Interviewer: What is the target, and where does the binder sit?

Designer: It is a bacterial EndoU nuclease domain-containing protein from Cyanobacteriota. The site spans strands and loops, mixing hydrophobic side chains with lysines and arginines.

Interviewer: The target sequence is: MNNHSSGNIPSGVDVNSLSQINSQQRIHILDSDTTGGGHGPGRGISGKSEFPASWSDEQIINYISEVIQDPNSRWVQRTGQPGSKYTIAGKPVRWQIEGTRDSVNIRVIVEPDGRGIITAFPTNLPKNP

And the starting design, a 92-residue minibinder, is: VTRRELLRFFRRELEAAMAAKGWSPEERRKALRILDSPEFQDELLRAAENFRRRIEGPGGRITRDFVRRNRPILSQLLFDLIADANPDLFKF

Predicted complex (target, then binder):
């Protein structure tokens, strides 16, 4: 039985390694790069949600790491056939991780068998115009 | 099938999925811009041909019958590649 949705950390995923956020991932999430991102407070990018202005950049990064490591976070496989590690095209599958901090719903996109953290953003806050 | 015909198939699949999932106009524009990129189109068609070779062996071409028989898998291939190109479009 293939199950596309998972409630728990998938078997074989090292969340301690996965939750390490390097400088390029930080720039993507907070400031943006050529592939998107830019969810840091005050960045003002059209169509992007922003983490709360009361959260420092460091607090944002810490919350993202916490959501990945938290066994209560909800994991949903978003690419590939259910249970696969690689898509039909041979790319690492991507997972969506949902958690809540200070009443903000945080979604993190990860490639456990690839680049690690791809992006993160709040899902219950307004997008910039 | 020709390159044009195969890209037309993929565009129809993407448009149908976006309509079924209620994508906003901005999301639809972003996804279609990705599909219109020559670099993305090359990657998509290469992936489709690699899939065909895996199940049918070397030699031959993607045919209309192949597309019809493998529509769900080809659609998933498209959706996976769109999602890889823009992570904010994980709504499939």

How are the variants judged?

Designer: Each step mutates the reference, meaning the best design so far, and is compared with it. All structures and binding outcomes here are computational estimates, not measurements.

Interviewer: What happens when the binder's Asp84 goes to Glu?

Designer: Predicted binding is greatly improved, and this becomes the reference. Asp84, on helix 4, forms a salt bridge with target Arg94 but lies near the like charge of target Glu111. Glutamate, one carbon longer, bridges to target Lys91 instead, keeps the backbone hydrogen bond to Arg94 and sheds that repulsion, which probably helps. Binder Asp88 also gains a hydrogen bond to target His39.

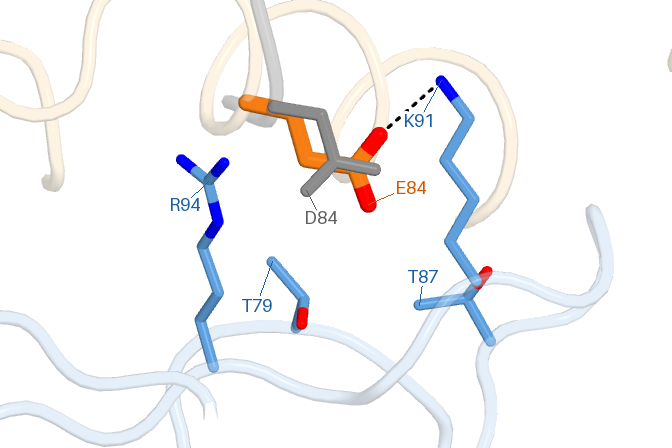
Asp84 to Glu, with the old side chain gray, the new one orange, and target residues including Lys91 and Arg94 blue. Here and below, any dashes link polar atoms that lie close in one sampled model; some don't hold up in repeat predictions, and the text doesn't count them.

Interviewer: And Glu84 to Gln?

Designer: Predicted binding is sharply reduced. Glutamine has a similar shape and still lies against target Lys91 and Arg94, but it cannot form a salt bridge. The bond from binder Asp88 to target His39 also goes. This suggests that the charge at 84 matters.

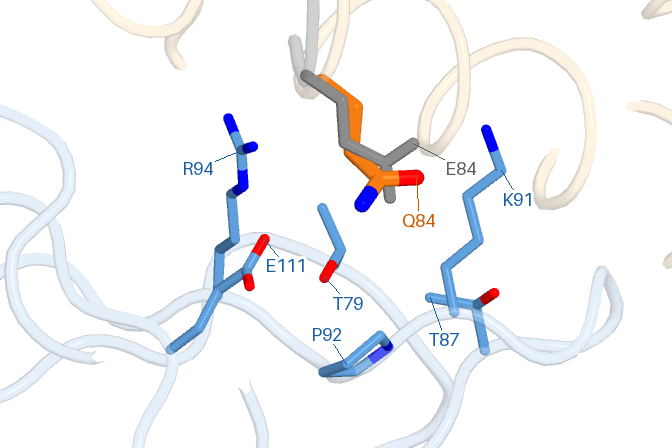
Glu84 to Gln, beside target Lys91, Arg94 and Glu111.

Interviewer: What about Ala47 to Phe with Glu84 to Ile?

Designer: The pair greatly reduces predicted binding. Ala47, on helix 3, only grazes target Ala89 in the reference, while Glu84 supplies the bridge to target Lys91. The variant cannot be placed reliably on the target, so there are no new contacts to interpret, and neither mutation can take the blame alone.

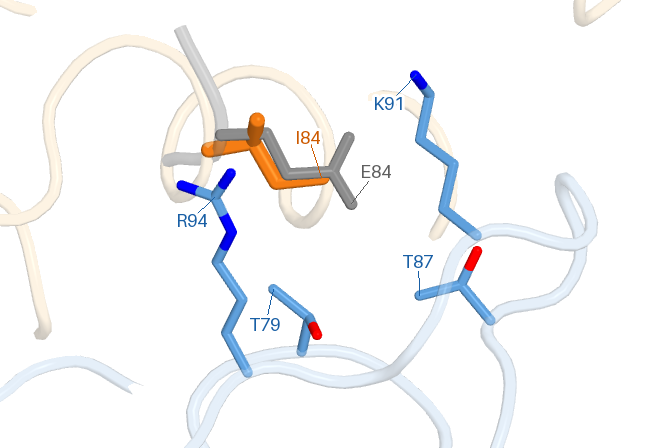
Glu84 to Ile, with target Lys91 and Arg94.

Interviewer: How does Asp88 to Glu fare?

Designer: It improves predicted binding and joins Glu84 in the reference. This binder loop residue keeps its salt bridge to target Lys48, its hydrogen bond to His39 and its contact with Phe121. The longer side chain now also rests against His39, a plausible source of the gain.

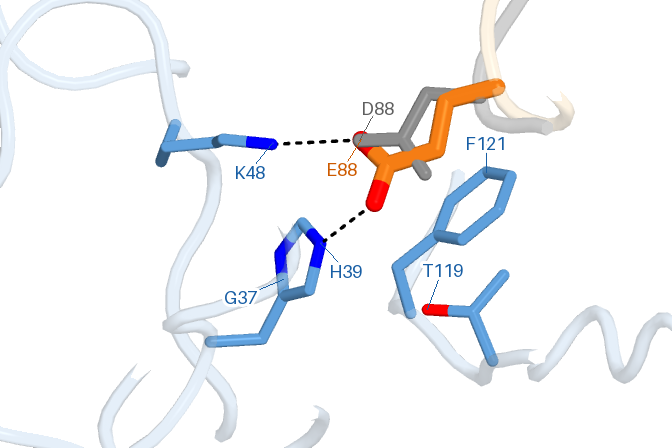
Asp88 to Glu, among target His39, Lys48 and Phe121.

Interviewer: What does Asp80 to Asn do?

Designer: Predicted binding is reduced by a wide margin. Asp80, on helix 4, nestles against target Thr79 and Thr87 and hydrogen-bonds to the backbone of Gly80. Asparagine is nearly the same size, yet yields no trustworthy model of the complex. I infer that this target loop favors the carboxylate, a stronger hydrogen bond acceptor.

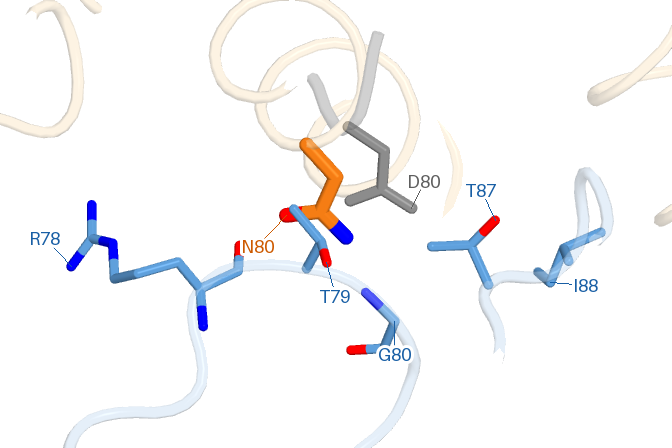
Asp80 to Asn, with target Thr79, Gly80 and Thr87.

Interviewer: Suppose Glu43 goes to Asp and Pro87 to Phe?

Designer: That step strongly reduces predicted binding. The shorter acid on helix 3 loses its salt bridge to target Lys91. In the binder's loop, Pro87 lies on target Ile109, Ile118 and Thr119, and phenylalanine trades Ile118 for Phe121. The binder shifts, and its Glu88 lets go of target His39. Either mutation could be responsible.

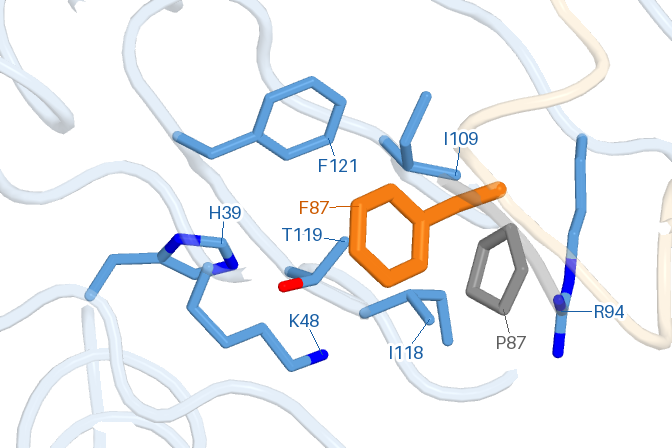
Pro87 to Phe, near target Ile109, Ile118, Thr119 and Phe121.

Interviewer: And Ala17 to Phe with Phe92 to Thr?

Designer: Predicted binding is essentially unchanged, so the reference stays. Phe17, on helix 1, reaches target Met1, where alanine has no lasting contact. At the binder's tip, Thr92 replaces glancing contacts with backbone hydrogen bonds to target Asn3 and Arg78. Chain ends are often mobile, which may be why these additions count for little.

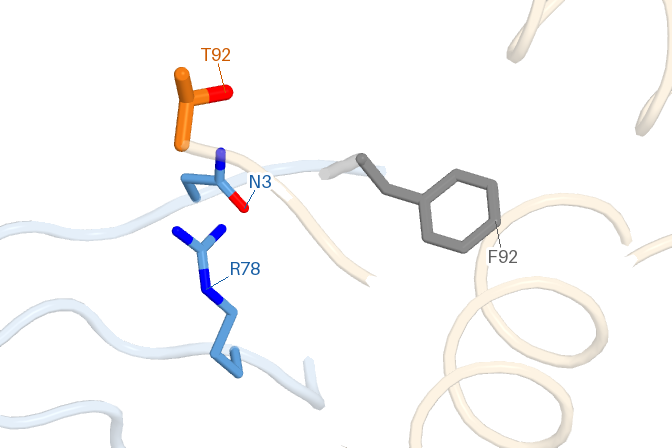
Phe92 to Thr, with target Asn3 and Arg78 and the old binder overlaid on the new pose.

Interviewer: What about Pro87 to Tyr alone?

Designer: Predicted binding is reduced. Tyrosine hydrogen-bonds to target His28, Thr119 and the backbone of Gly37, but gives up Ile109 and Ile118. Next door, binder Glu88 gains a salt bridge to target Lys127 and loses His39. The new polar contacts apparently do not repay the loss of proline's compact fit.

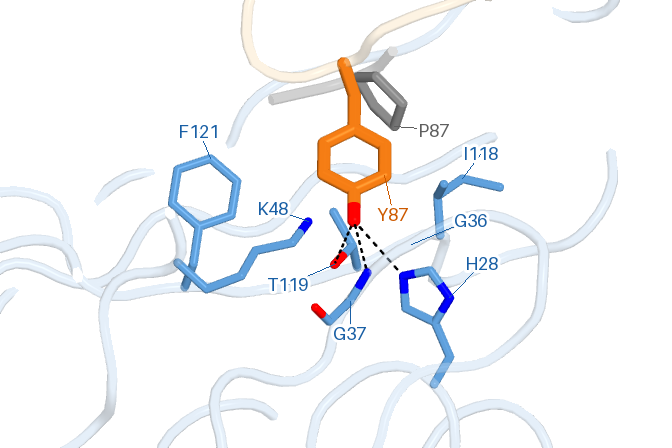
Pro87 to Tyr, among target His28, Gly37, Thr119 and Phe121.

Interviewer: What if Glu84 goes back to Asp?

Designer: That reduces predicted binding. The salt bridge moves from target Lys91 back to Arg94, and the acid again sits near target Glu111. The preference for the longer acid therefore holds with Glu88 in the binder.

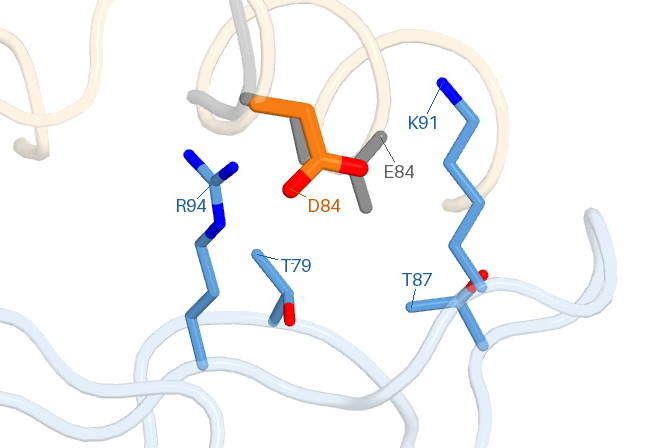
Glu84 to Asp, beside target Lys91 and Arg94.

Interviewer: And Glu84 to Tyr?

Designer: Here predicted binding is reduced. The ring lies against target Thr79, Thr87, Lys91 and Arg94, and the residue hydrogen-bonds to Thr79 and the backbone of Pro92. However, the Lys91 salt bridge and the backbone bond to Arg94 are gone, and broader contact seems not to replace them.

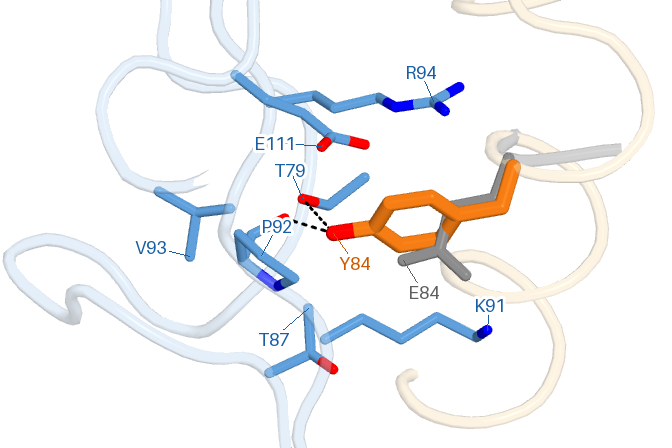
Glu84 to Tyr, with target Thr79, Lys91, Pro92 and Arg94.

Interviewer: How do Glu43 to Ile and Leu81 to Ile do together?

Designer: They reduce predicted binding. Neither isoleucine keeps a stable contact with the target, whereas Glu43 pairs with target Lys91 and Leu81, on helix 4, brushes it. Binder Glu84 loses its bridge to that lysine too. Leaving the lysine without these acids is a likely cost, though this step does not separate the mutations.

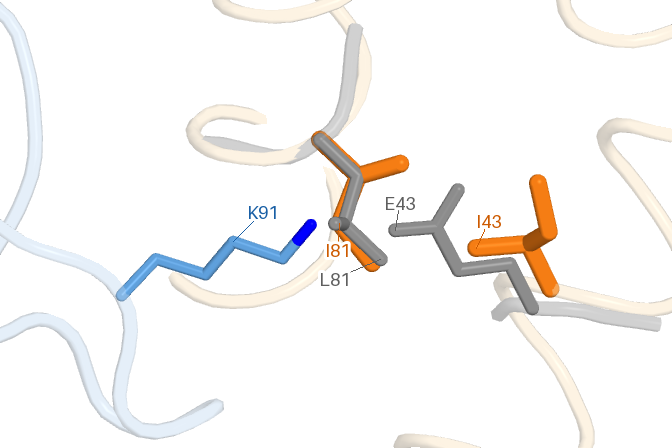
Glu43 to Ile and Leu81 to Ile, around target Lys91.

Interviewer: What comes of Ile73 to Tyr with Asp80 to Ile?

Designer: Predicted binding is heavily reduced. In the reference, Ile73 on helix 4 leans on target Ile88, and Asp80 bonds to the backbone of target Gly80. The variant has no dependable placement. An isoleucine side chain cannot make that hydrogen bond, and the asparagine result marks position 80 as sensitive, but the bulky tyrosine may contribute.

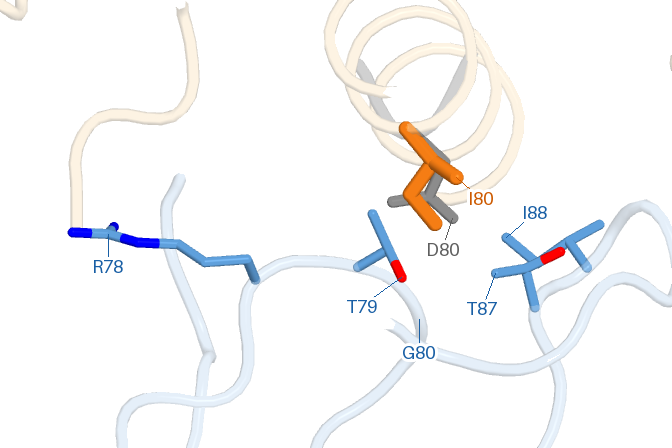
Asp80 to Ile, with target Thr79, Gly80 and Thr87 and the variant overlaid on the earlier design's pose.

Interviewer: And Ala48 to Val with Glu84 to Asp?

Designer: This pair reduces predicted binding. Binder position 48, on helix 3, makes no persistent target contact with either side chain. Asp84 again gives up target Lys91 and approaches Glu111. The outcome resembles that of Asp84 alone, so valine shows no sign of compensating.

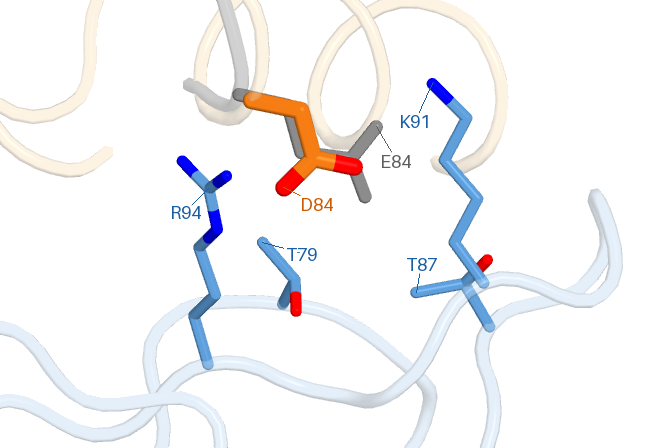
Glu84 to Asp in the paired variant, near target Lys91 and Arg94.

Interviewer: What does Leu81 to Val do?

Designer: Predicted binding is reduced. Leucine only skims target Lys91, and valine has no settled contact, a difference too small to explain the result. Valine's lower tendency to form helices might matter, but that is conjecture.

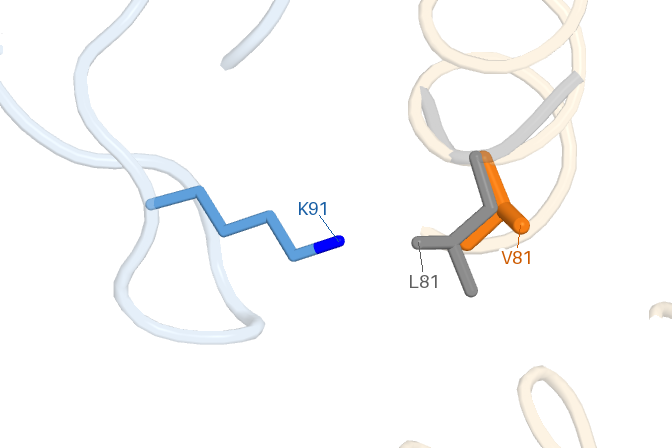
Leu81 to Val, with target Lys91.

Interviewer: How about Phe79 to Thr?

Designer: It leaves predicted binding about the same, and the reference is kept. This helix 4 position loses its contact with target Met1, while binder Glu88 picks up one with target Thr119. As with Phe17, touching the start of the target's chain appears to matter little.

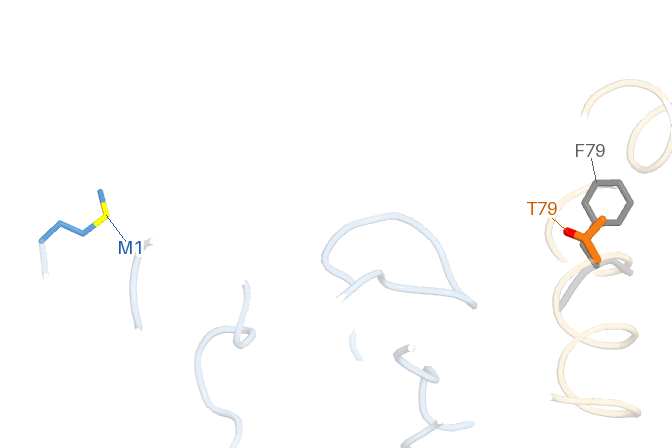
Phe79 to Thr, with target Met1.

Interviewer: And Ile73 to Leu with Phe90 to Pro?

Designer: Predicted binding is improved, and both mutations enter the reference. Leu73 keeps the contact with target Ile88 and adds Gln81. Loop position 90 hardly meets target Arg78 before or after, but the binder's own Lys91 now rests on target Val76. Leucine may fit better, or proline may stiffen the loop; neither is tested alone.

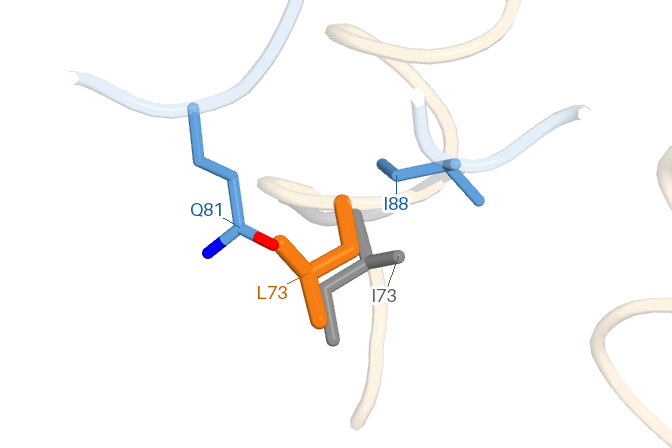
Ile73 to Leu, beside target Gln81 and Ile88.

Interviewer: Which design comes out best overall?

Designer: The one combining Ile73 to Leu, Asp84 to Glu, Asp88 to Glu and Phe90 to Pro. Its predicted binding is greatly improved over the start, and its interface is modelled with confidence.

Its sequence is: VTRRELLRFFRRELEAAMAAKGWSPEERRKALRILDSPEFQDELLRAAENFRRRIEGPGGRITRDFVRRNRPLLSQLLFDLIAEANPELPKF

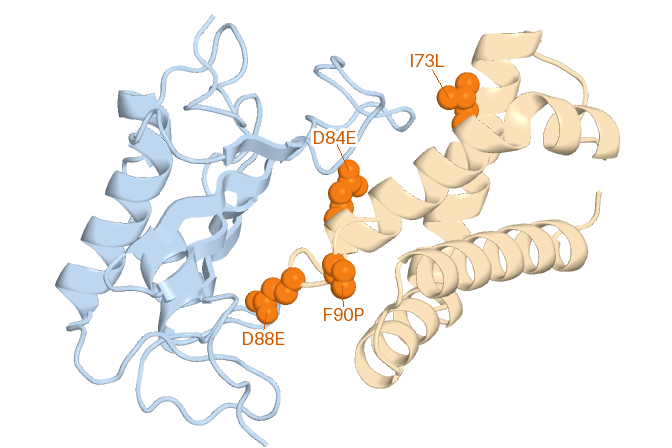
The whole final complex, with the target pale blue, the binder pale orange and side chains that differ from the start as orange spheres.

Interviewer: So what does this target want from a binder?

Designer: The predictions favor acids of the proper reach: glutamate at binder position 84 for target Lys91 and Arg94, glutamate at 88 for target Lys48 and His39, and aspartate at 80 for the backbone of target Gly80. Binder Glu43 also pairs with target Lys91, although its value is never isolated.

Around those acids, they favor snug hydrophobic contact. Binder Phe51, Leu73 and Leu77 gather on target Ile88, and compact Pro87 covers target Ile109, Ile118 and Thr119. Leu73 and Pro90 are favored as a pair, and leucine is preferred to valine at 81.

They argue against neutral replacements at 80 or 84, the shorter acid at 84, and aromatic bulk at 87. Contacts with the target's first few residues appear to offer little, and extra hydrogen bonds need not improve predicted binding when they displace well-fitted contacts.